Biochemist: The target is an ACT domain-containing protein from Pseudomonas aeruginosa: CRASAWSPSTAARPWGRSSSIIVSMRNKPGALHELLVPFHNNGIDLTRIETRPSRSGKWTYVFFIDFVGHHKEPLIKDVLEKIGQEAVALKVLGSYPKAVL

The starting nanobody, numbered sequentially, is: QVQLVESGGGLVQAGDSLRLACAASGIKDSLSAMGWFRQAPGKEREYIARILIPFSKPYYADSVKGRYTISRDNAKNTAYLQMNSLKPEDTANYYCAAVELDYDDDGLYEDEYWGQGTQVTVSS

Here is the predicted structure of the unmutated complex.
Amino acid sequence: CRASAWSPSTAARPWGRSSSIIVSMRNKPGALHELLVPFHNNGIDLTRIETRPSRSGKWTYVFFIDFVGHHKEPLIKDVLEKIGQEAVALKVLGSYPKAVL
Amino acid sequence: QVQLVESGGGLVQAGDSLRLACAASGIKDSLSAMGWFRQAPGKEREYIARILIPFSKPYYADSVKGRYTISRDNAKNTAYLQMNSLKPEDTANYYCAAVELDYDDDGLYEDEYWGQGTQVTVSS
């Protein structure tokens, strides 16, 4: 159970951290737009988005989203809080090293 | 299966405060949100507040902003609703709700759970 508590960050972060979240949103016009705007406005790259109908009802979208950044960064936290204004629920799956091609 | 049990309701006078609690049990993984709704006689159920469990960020309906506070005890999977400056118009049955989000090879899931409710009555 040993882990480094510190890693230097780089300003360019071309191989930085990636994060995954699940978000549920009410099924209404513009829900996807409202979800994506905070990422766009803050320059956060989305690397994957998937959606499925909620199995518990027909009135909610559920989205799986991958994006560049660590979920504990202040900018990312602010973005996720803005998403929360419109979201029904939010789950952070984690942050991990970005895959290298 | 997730079970939600509300407590703390009762009869109070206008201007009083009450604190409701919602204890969650039977959680297989983790909850993604907990929240409160209310239903007055003859009216539709009304959203009041929710807390998104990542970051413990609270959100409120305009009708109760400034008077109600939602909070959560992470260790006990319990959400609280502090209600201040109660008015007769706050008389209702108060329901706790919770959401689990998850995924597997077959899809993405949102499961919703509801408590049985606790009555709050505010007299003039």

Structural biologist: All structures and binding effects here are computed, not measured.

Biochemist: What's the verdict on changing the binder's Phe55 to Leu, Leu101 to Lys and Asp111 to Gly?

Structural biologist: Very unfavourable, with much weaker predicted binding and no reliable pose. In the reference, our starting design, Leu101 in CDR3 lies against target Ile22, Ala89, Leu90 and Lys91. Lysine probably suits that greasy patch poorly, though Phe55's packing and Asp111's salt bridge to target Arg55 are also at stake.

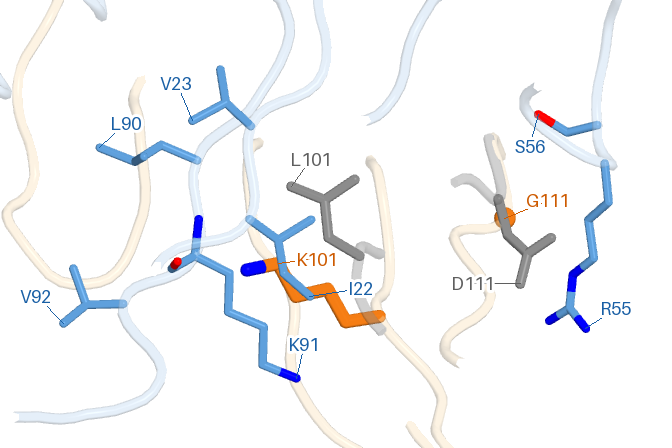
Leu101 to Lys and Asp111 to Gly, overlaid on the reference pose near target Ile22, Arg55 and Lys91, with old side chains gray, new ones orange and target residues blue. Only one of the repeated predictions is pictured each time, with dashes for its possible hydrogen bonds; the description keeps to bonds found in a majority of the models.

Biochemist: Would swapping in Leu52 to Thr, Gly107 to Glu and Glu110 to His improve our hit?

Structural biologist: No, it's a predicted setback. Leu52 in CDR2 covers target Gly84 and Ala89, while the smaller threonine only grazes target Val88. His110 still hydrogen-bonds to target Ser24 and Glu107 finds no lasting partner, so I suspect the lost packing.

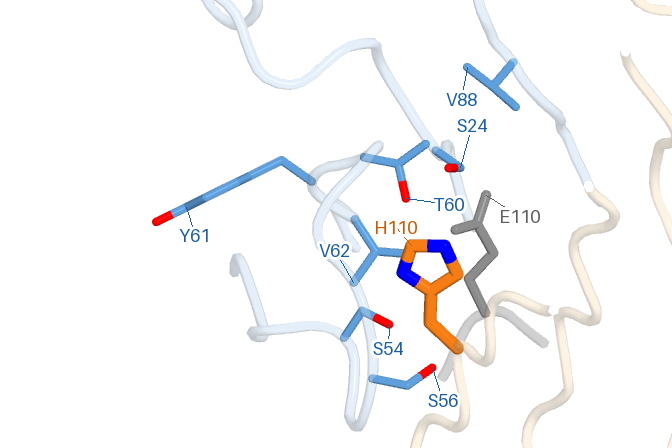
Glu110 to His beside target Ser24, Ser54 and Thr60.

Biochemist: Say we engineer in Asp102 to Thr, Asp111 to Asn and Glu112 to Gln. Gain, loss or no real change?

Structural biologist: No real change is predicted. The aspartates' salt bridges to target Lys91 and Arg55 disappear, while Gln112 settles against target Ser56. Both bridges seem dispensable, perhaps because water competes for those charges.

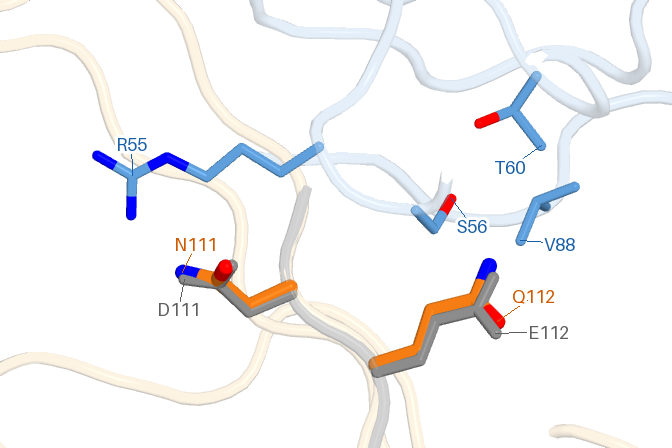
Glu112 to Gln and Asp111 to Asn near target Arg55 and Ser56.

Biochemist: Would Ser30 to Asp, Asp102 to Tyr and Tyr109 to His strengthen the grip?

Structural biologist: No, modelled binding stays roughly where it is. Asp30 makes no stable contact, Tyr102 gives up the bridge to target Lys91, and His109 only brushes target Arg55, where tyrosine packs. These positions appear tolerant.

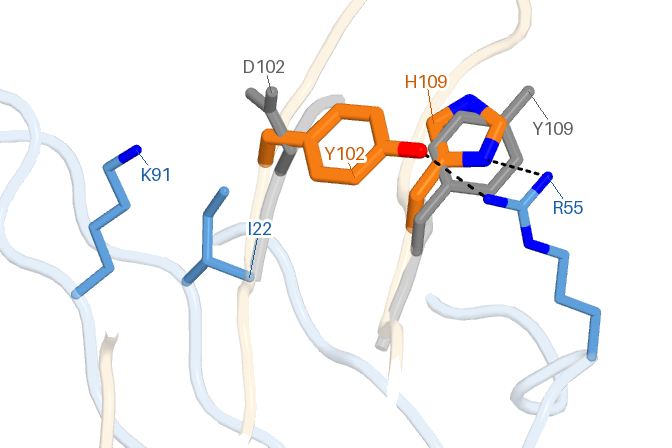
Asp102 to Tyr and Tyr109 to His near target Ile22, Arg55 and Lys91.

Biochemist: Do Leu52 to Ser, Leu101 to Gln and Glu110 to Arg cost us anything?

Structural biologist: Yes, predicted binding falls sharply, and the mutant has no dependable pose. Two packing leucines turn polar, and a long cation replaces the glutamate that hydrogen-bonds to target Ser24 and Ser54. Any of these could be responsible.

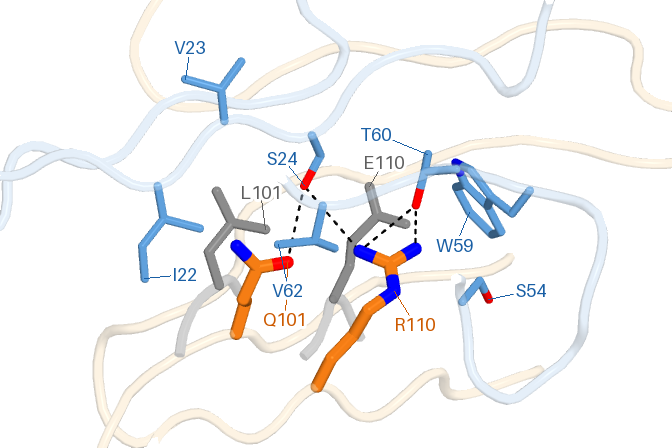
Glu110 to Arg and Leu101 to Gln near target Ile22, Ser24 and Ser54.

Biochemist: Do Pro54 to Tyr, Val99 to Tyr and Leu101 to Ser compromise binding relative to the reference?

Structural biologist: Yes, severely, in the prediction, and the placement becomes uncertain. In the reference, Pro54 rests on target Leu90 and Val99 on target Ala89. Tyrosine might crowd Val99's spot, while serine offers little of Leu101's hydrophobic surface.

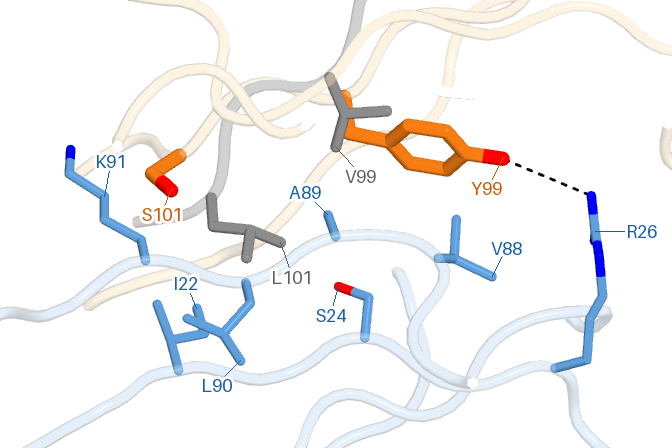
Leu101 to Ser and Val99 to Tyr near target Ile22, Ala89 and Lys91.

Biochemist: What's the verdict on Phe55 to Leu, Leu101 to Thr and Glu110 to Phe?

Structural biologist: Unfavourable, with weaker predicted binding. Leu55 still reaches target Leu80, but Thr101 keeps only its packing on target Lys91. Phe110 abandons glutamate's hydrogen bonds and moves onto the patch Leu101 normally covers, apparently an inadequate substitute.

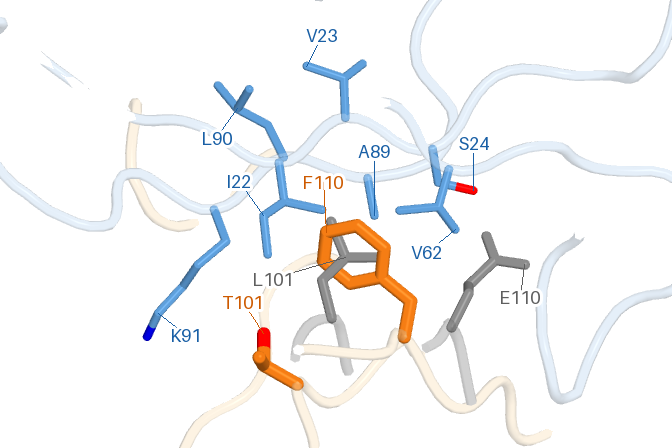
Glu110 to Phe and Leu101 to Thr near target Ile22, Ala89 and Lys91.

Biochemist: Would a mutant with Arg50 to Glu, Pro54 to Val and Asp111 to Glu improve on the reference?

Structural biologist: No, it's a large predicted setback, without a convincing pose. Arg50 in CDR2 hydrogen-bonds to the backbone of target Gly84, Gln85 and Ala87, at a helix end. Glutamate cannot donate those bonds, making it my suspect over the two milder changes.

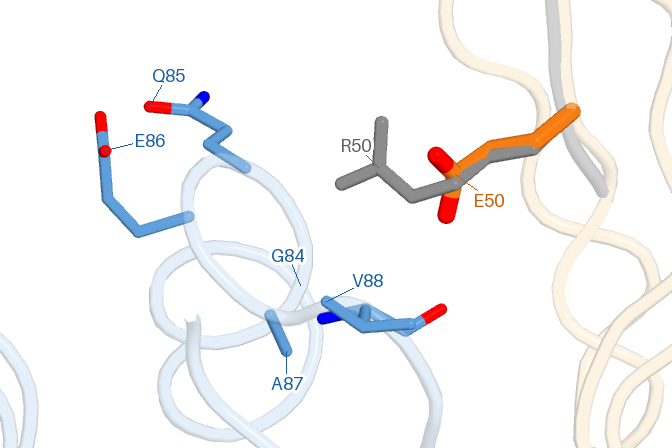
Arg50 to Glu, overlaid on the reference pose near target Gly84, Gln85 and Ala87.

Biochemist: Say we introduce Phe55 to Ile, Tyr109 to His and Glu112 to Trp. Gain, loss or neither?

Structural biologist: A predicted gain, so this becomes the reference. Ile55 trades target Lys77 and Val92 for Glu81 and Leu90, keeping Leu80. Trp112 packs against target Trp59 and Val88, where glutamate makes only glancing contacts nearby. His109 hardly engages, but the unchanged Tyr103 now hydrogen-bonds to target Arg48 and Glu50. Added hydrophobic packing may help, though no change is isolated.

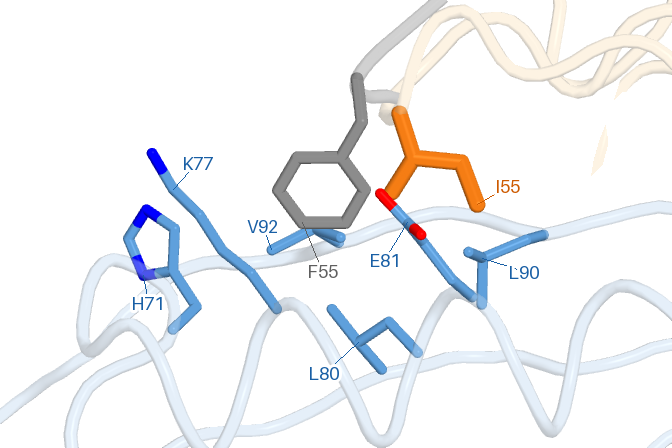
Phe55 to Ile among target Leu80, Glu81 and Leu90.

Biochemist: Would Ser32 to Asp, Tyr59 to Lys and Tyr103 to Glu tighten the hold?

Structural biologist: No, they weaken the modelled grip. Asp32 and Lys59 form salt bridges with target Lys91 and Glu86. But Tyr59's backbone bond to target Glu81 goes, and Glu103 replaces tyrosine's hydrogen bonds with a negative charge beside target Glu50. That repulsion plausibly outweighs the new bridges.

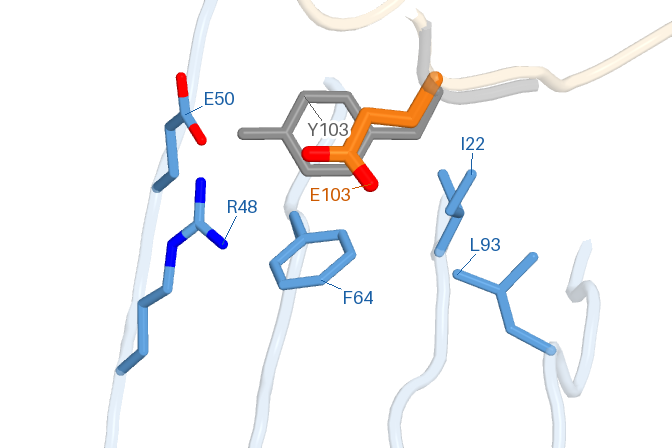
Tyr103 to Glu near target Arg48, Glu50 and Phe64.

Biochemist: Is there a cost to Tyr59 to Leu, Tyr103 to Asp and Leu108 to Phe?

Structural biologist: Yes, predicted binding drops. Leu59 and Asp103 make only slight contact and lose the tyrosines' hydrogen bonds. Phe108 loses leucine's packing on target Thr51, Phe63 and Phe64 and its backbone bond to target Arg52, suggesting the ring fits this sheet less well.

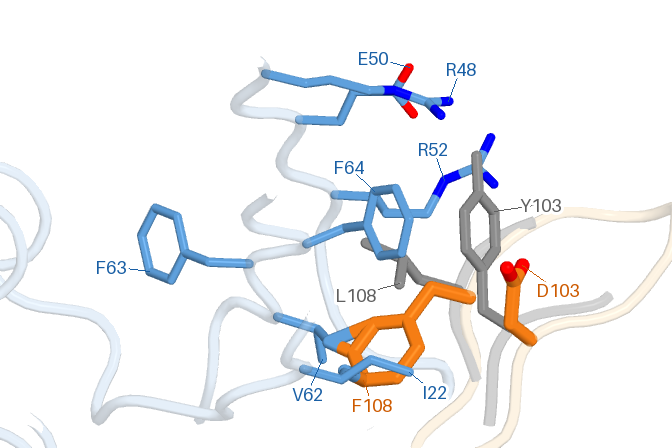
Leu108 to Phe and Tyr103 to Asp near target Glu50, Arg52 and Phe64.

Biochemist: Do Asp29 to Ala, Leu52 to Asp and Gly107 to Glu compromise binding?

Structural biologist: Yes, heavily, by prediction, leaving no trustworthy pose. Asp29 in CDR1 can no longer pair with target Lys91. Asp52 would also bury a charge against target Gly84 and Ala89, which is probably costly.

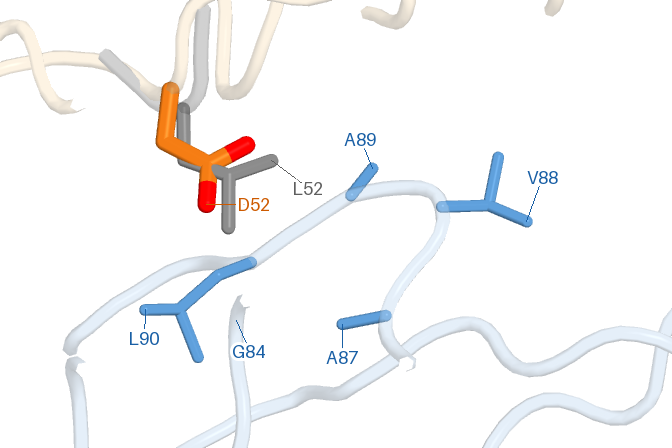
Leu52 to Asp, overlaid on the reference pose near target Gly84 and Ala89.

Biochemist: What's the verdict on Ser30 to Glu, Pro58 to Thr and Tyr103 to Asp?

Structural biologist: Unfavourable, with weaker computed binding. Positions 30 and 58 make no lasting contact before or after. That points to Asp103, which forfeits the hydrogen bonds to target Arg48 and Glu50 and merely skims target Phe64.

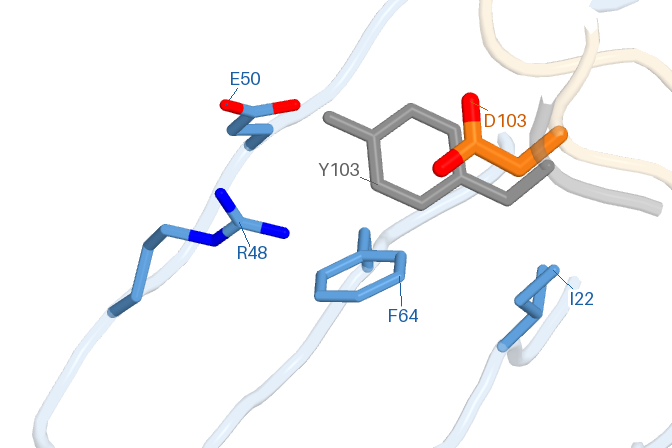
Tyr103 to Asp near target Arg48, Glu50 and Phe64.

Biochemist: Would swapping in Pro54 to Phe, Tyr59 to Ser and Tyr103 to Arg improve our hit?

Structural biologist: Yes, it's a predicted improvement, and our new reference. Arg103 forms a salt bridge with target Glu50 and keeps the packing on target Phe64, despite the nearby positive charge of target Arg48. Phe54 meets target Val92 instead of Leu90. Ser59 lets go, while the unchanged Lys57 spreads onto target Gly84 and Gln85. Arginine's charge plausibly helps, but the three changes share the credit.

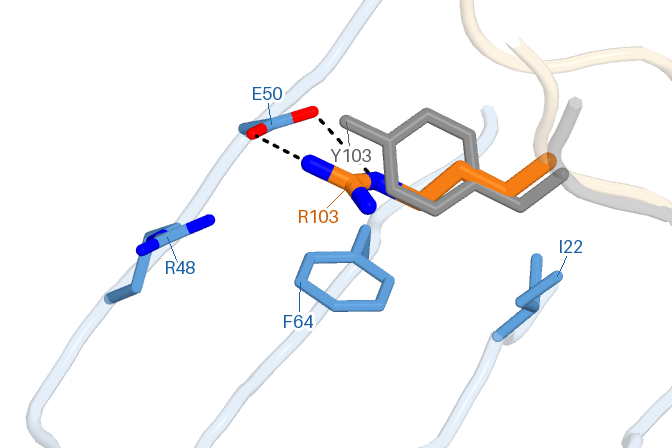
Tyr103 to Arg near target Arg48, Glu50 and Phe64.

Biochemist: Say we make Ser30 to Asn, Leu101 to Ala and Asp111 to Gly. Gain, loss or no real change?

Structural biologist: A large predicted loss, with no settled pose. Ser30 and Asp111 hardly engage in this reference, whereas Leu101 now also reaches target Val23. Alanine is nonpolar but probably too short to fill the site.

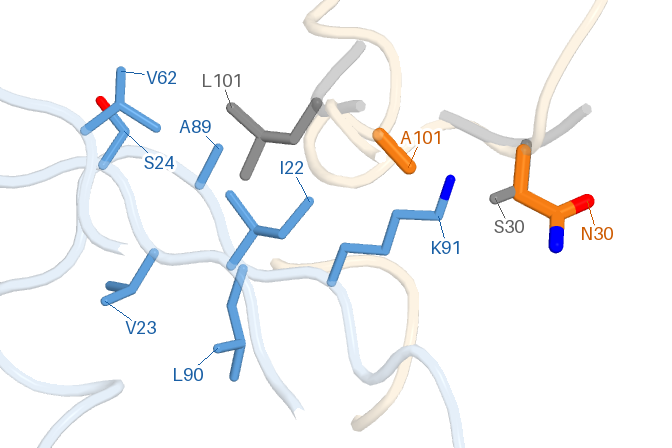
Leu101 to Ala and Ser30 to Asn, overlaid on the reference pose near target Ile22, Val23 and Lys91.

Biochemist: Would Leu52 to Lys, Phe54 to Thr and Leu101 to Arg strengthen the grip?

Structural biologist: No, the predicted grip is far weaker, and no clear pose emerges. Both leucine sites receive positive charges, one beside target Lys91, and the ring touching target Val92 is gone. Length alone seems no replacement for hydrophobic fit.

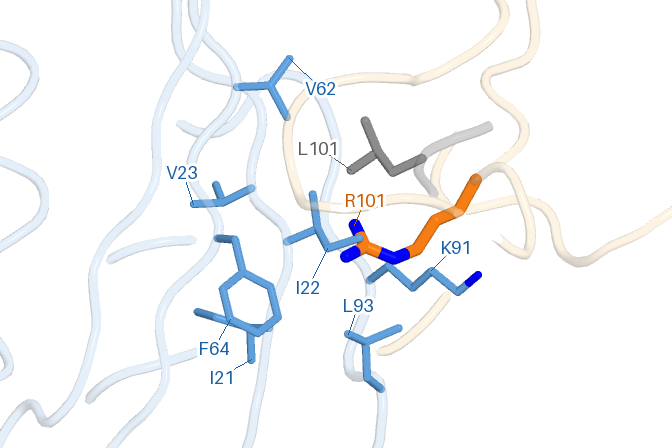
Leu101 to Arg, overlaid on the reference pose near target Ile22, Val23 and Lys91.

Biochemist: Which design comes out best?

Structural biologist: The one carrying Pro54 to Phe, Phe55 to Ile, Tyr59 to Ser, Tyr103 to Arg, Tyr109 to His and Glu112 to Trp. Its interface is confidently modelled, and its predicted binding far exceeds the start's.

Its sequence is: QVQLVESGGGLVQAGDSLRLACAASGIKDSLSAMGWFRQAPGKEREYIARILIFISKPSYADSVKGRYTISRDNAKNTAYLQMNSLKPEDTANYYCAAVELDRDDDGLHEDWYWGQGTQVTVSS

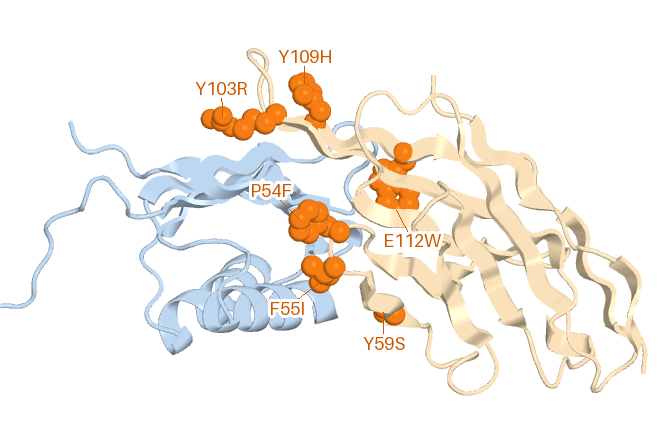
The whole final complex, target pale blue and binder pale orange, with side chains that differ from the start as orange spheres.

Biochemist: So what does this target want from a binder?

Structural biologist: The predictions favour a hydrophobic core: Leu101 on the target strands around Ile22 and Leu90, Leu52 over target Gly84 and Ala89, and Leu108 against target Val62 and Phe64. Every mutant replacing one of these fares worse, though always alongside other changes. Phe54, Ile55 and Trp112 extend that packing.

Around it, they favour Arg50 donating hydrogen bonds to the target backbone, Glu110 bonding to target Ser24 and Ser54, and arginine or tyrosine at 103 facing target Glu50. The binder's salt bridges from 102 and 111 look optional. Avoid acids at 50 and 103, and small, polar or charged residues at 52 and 101.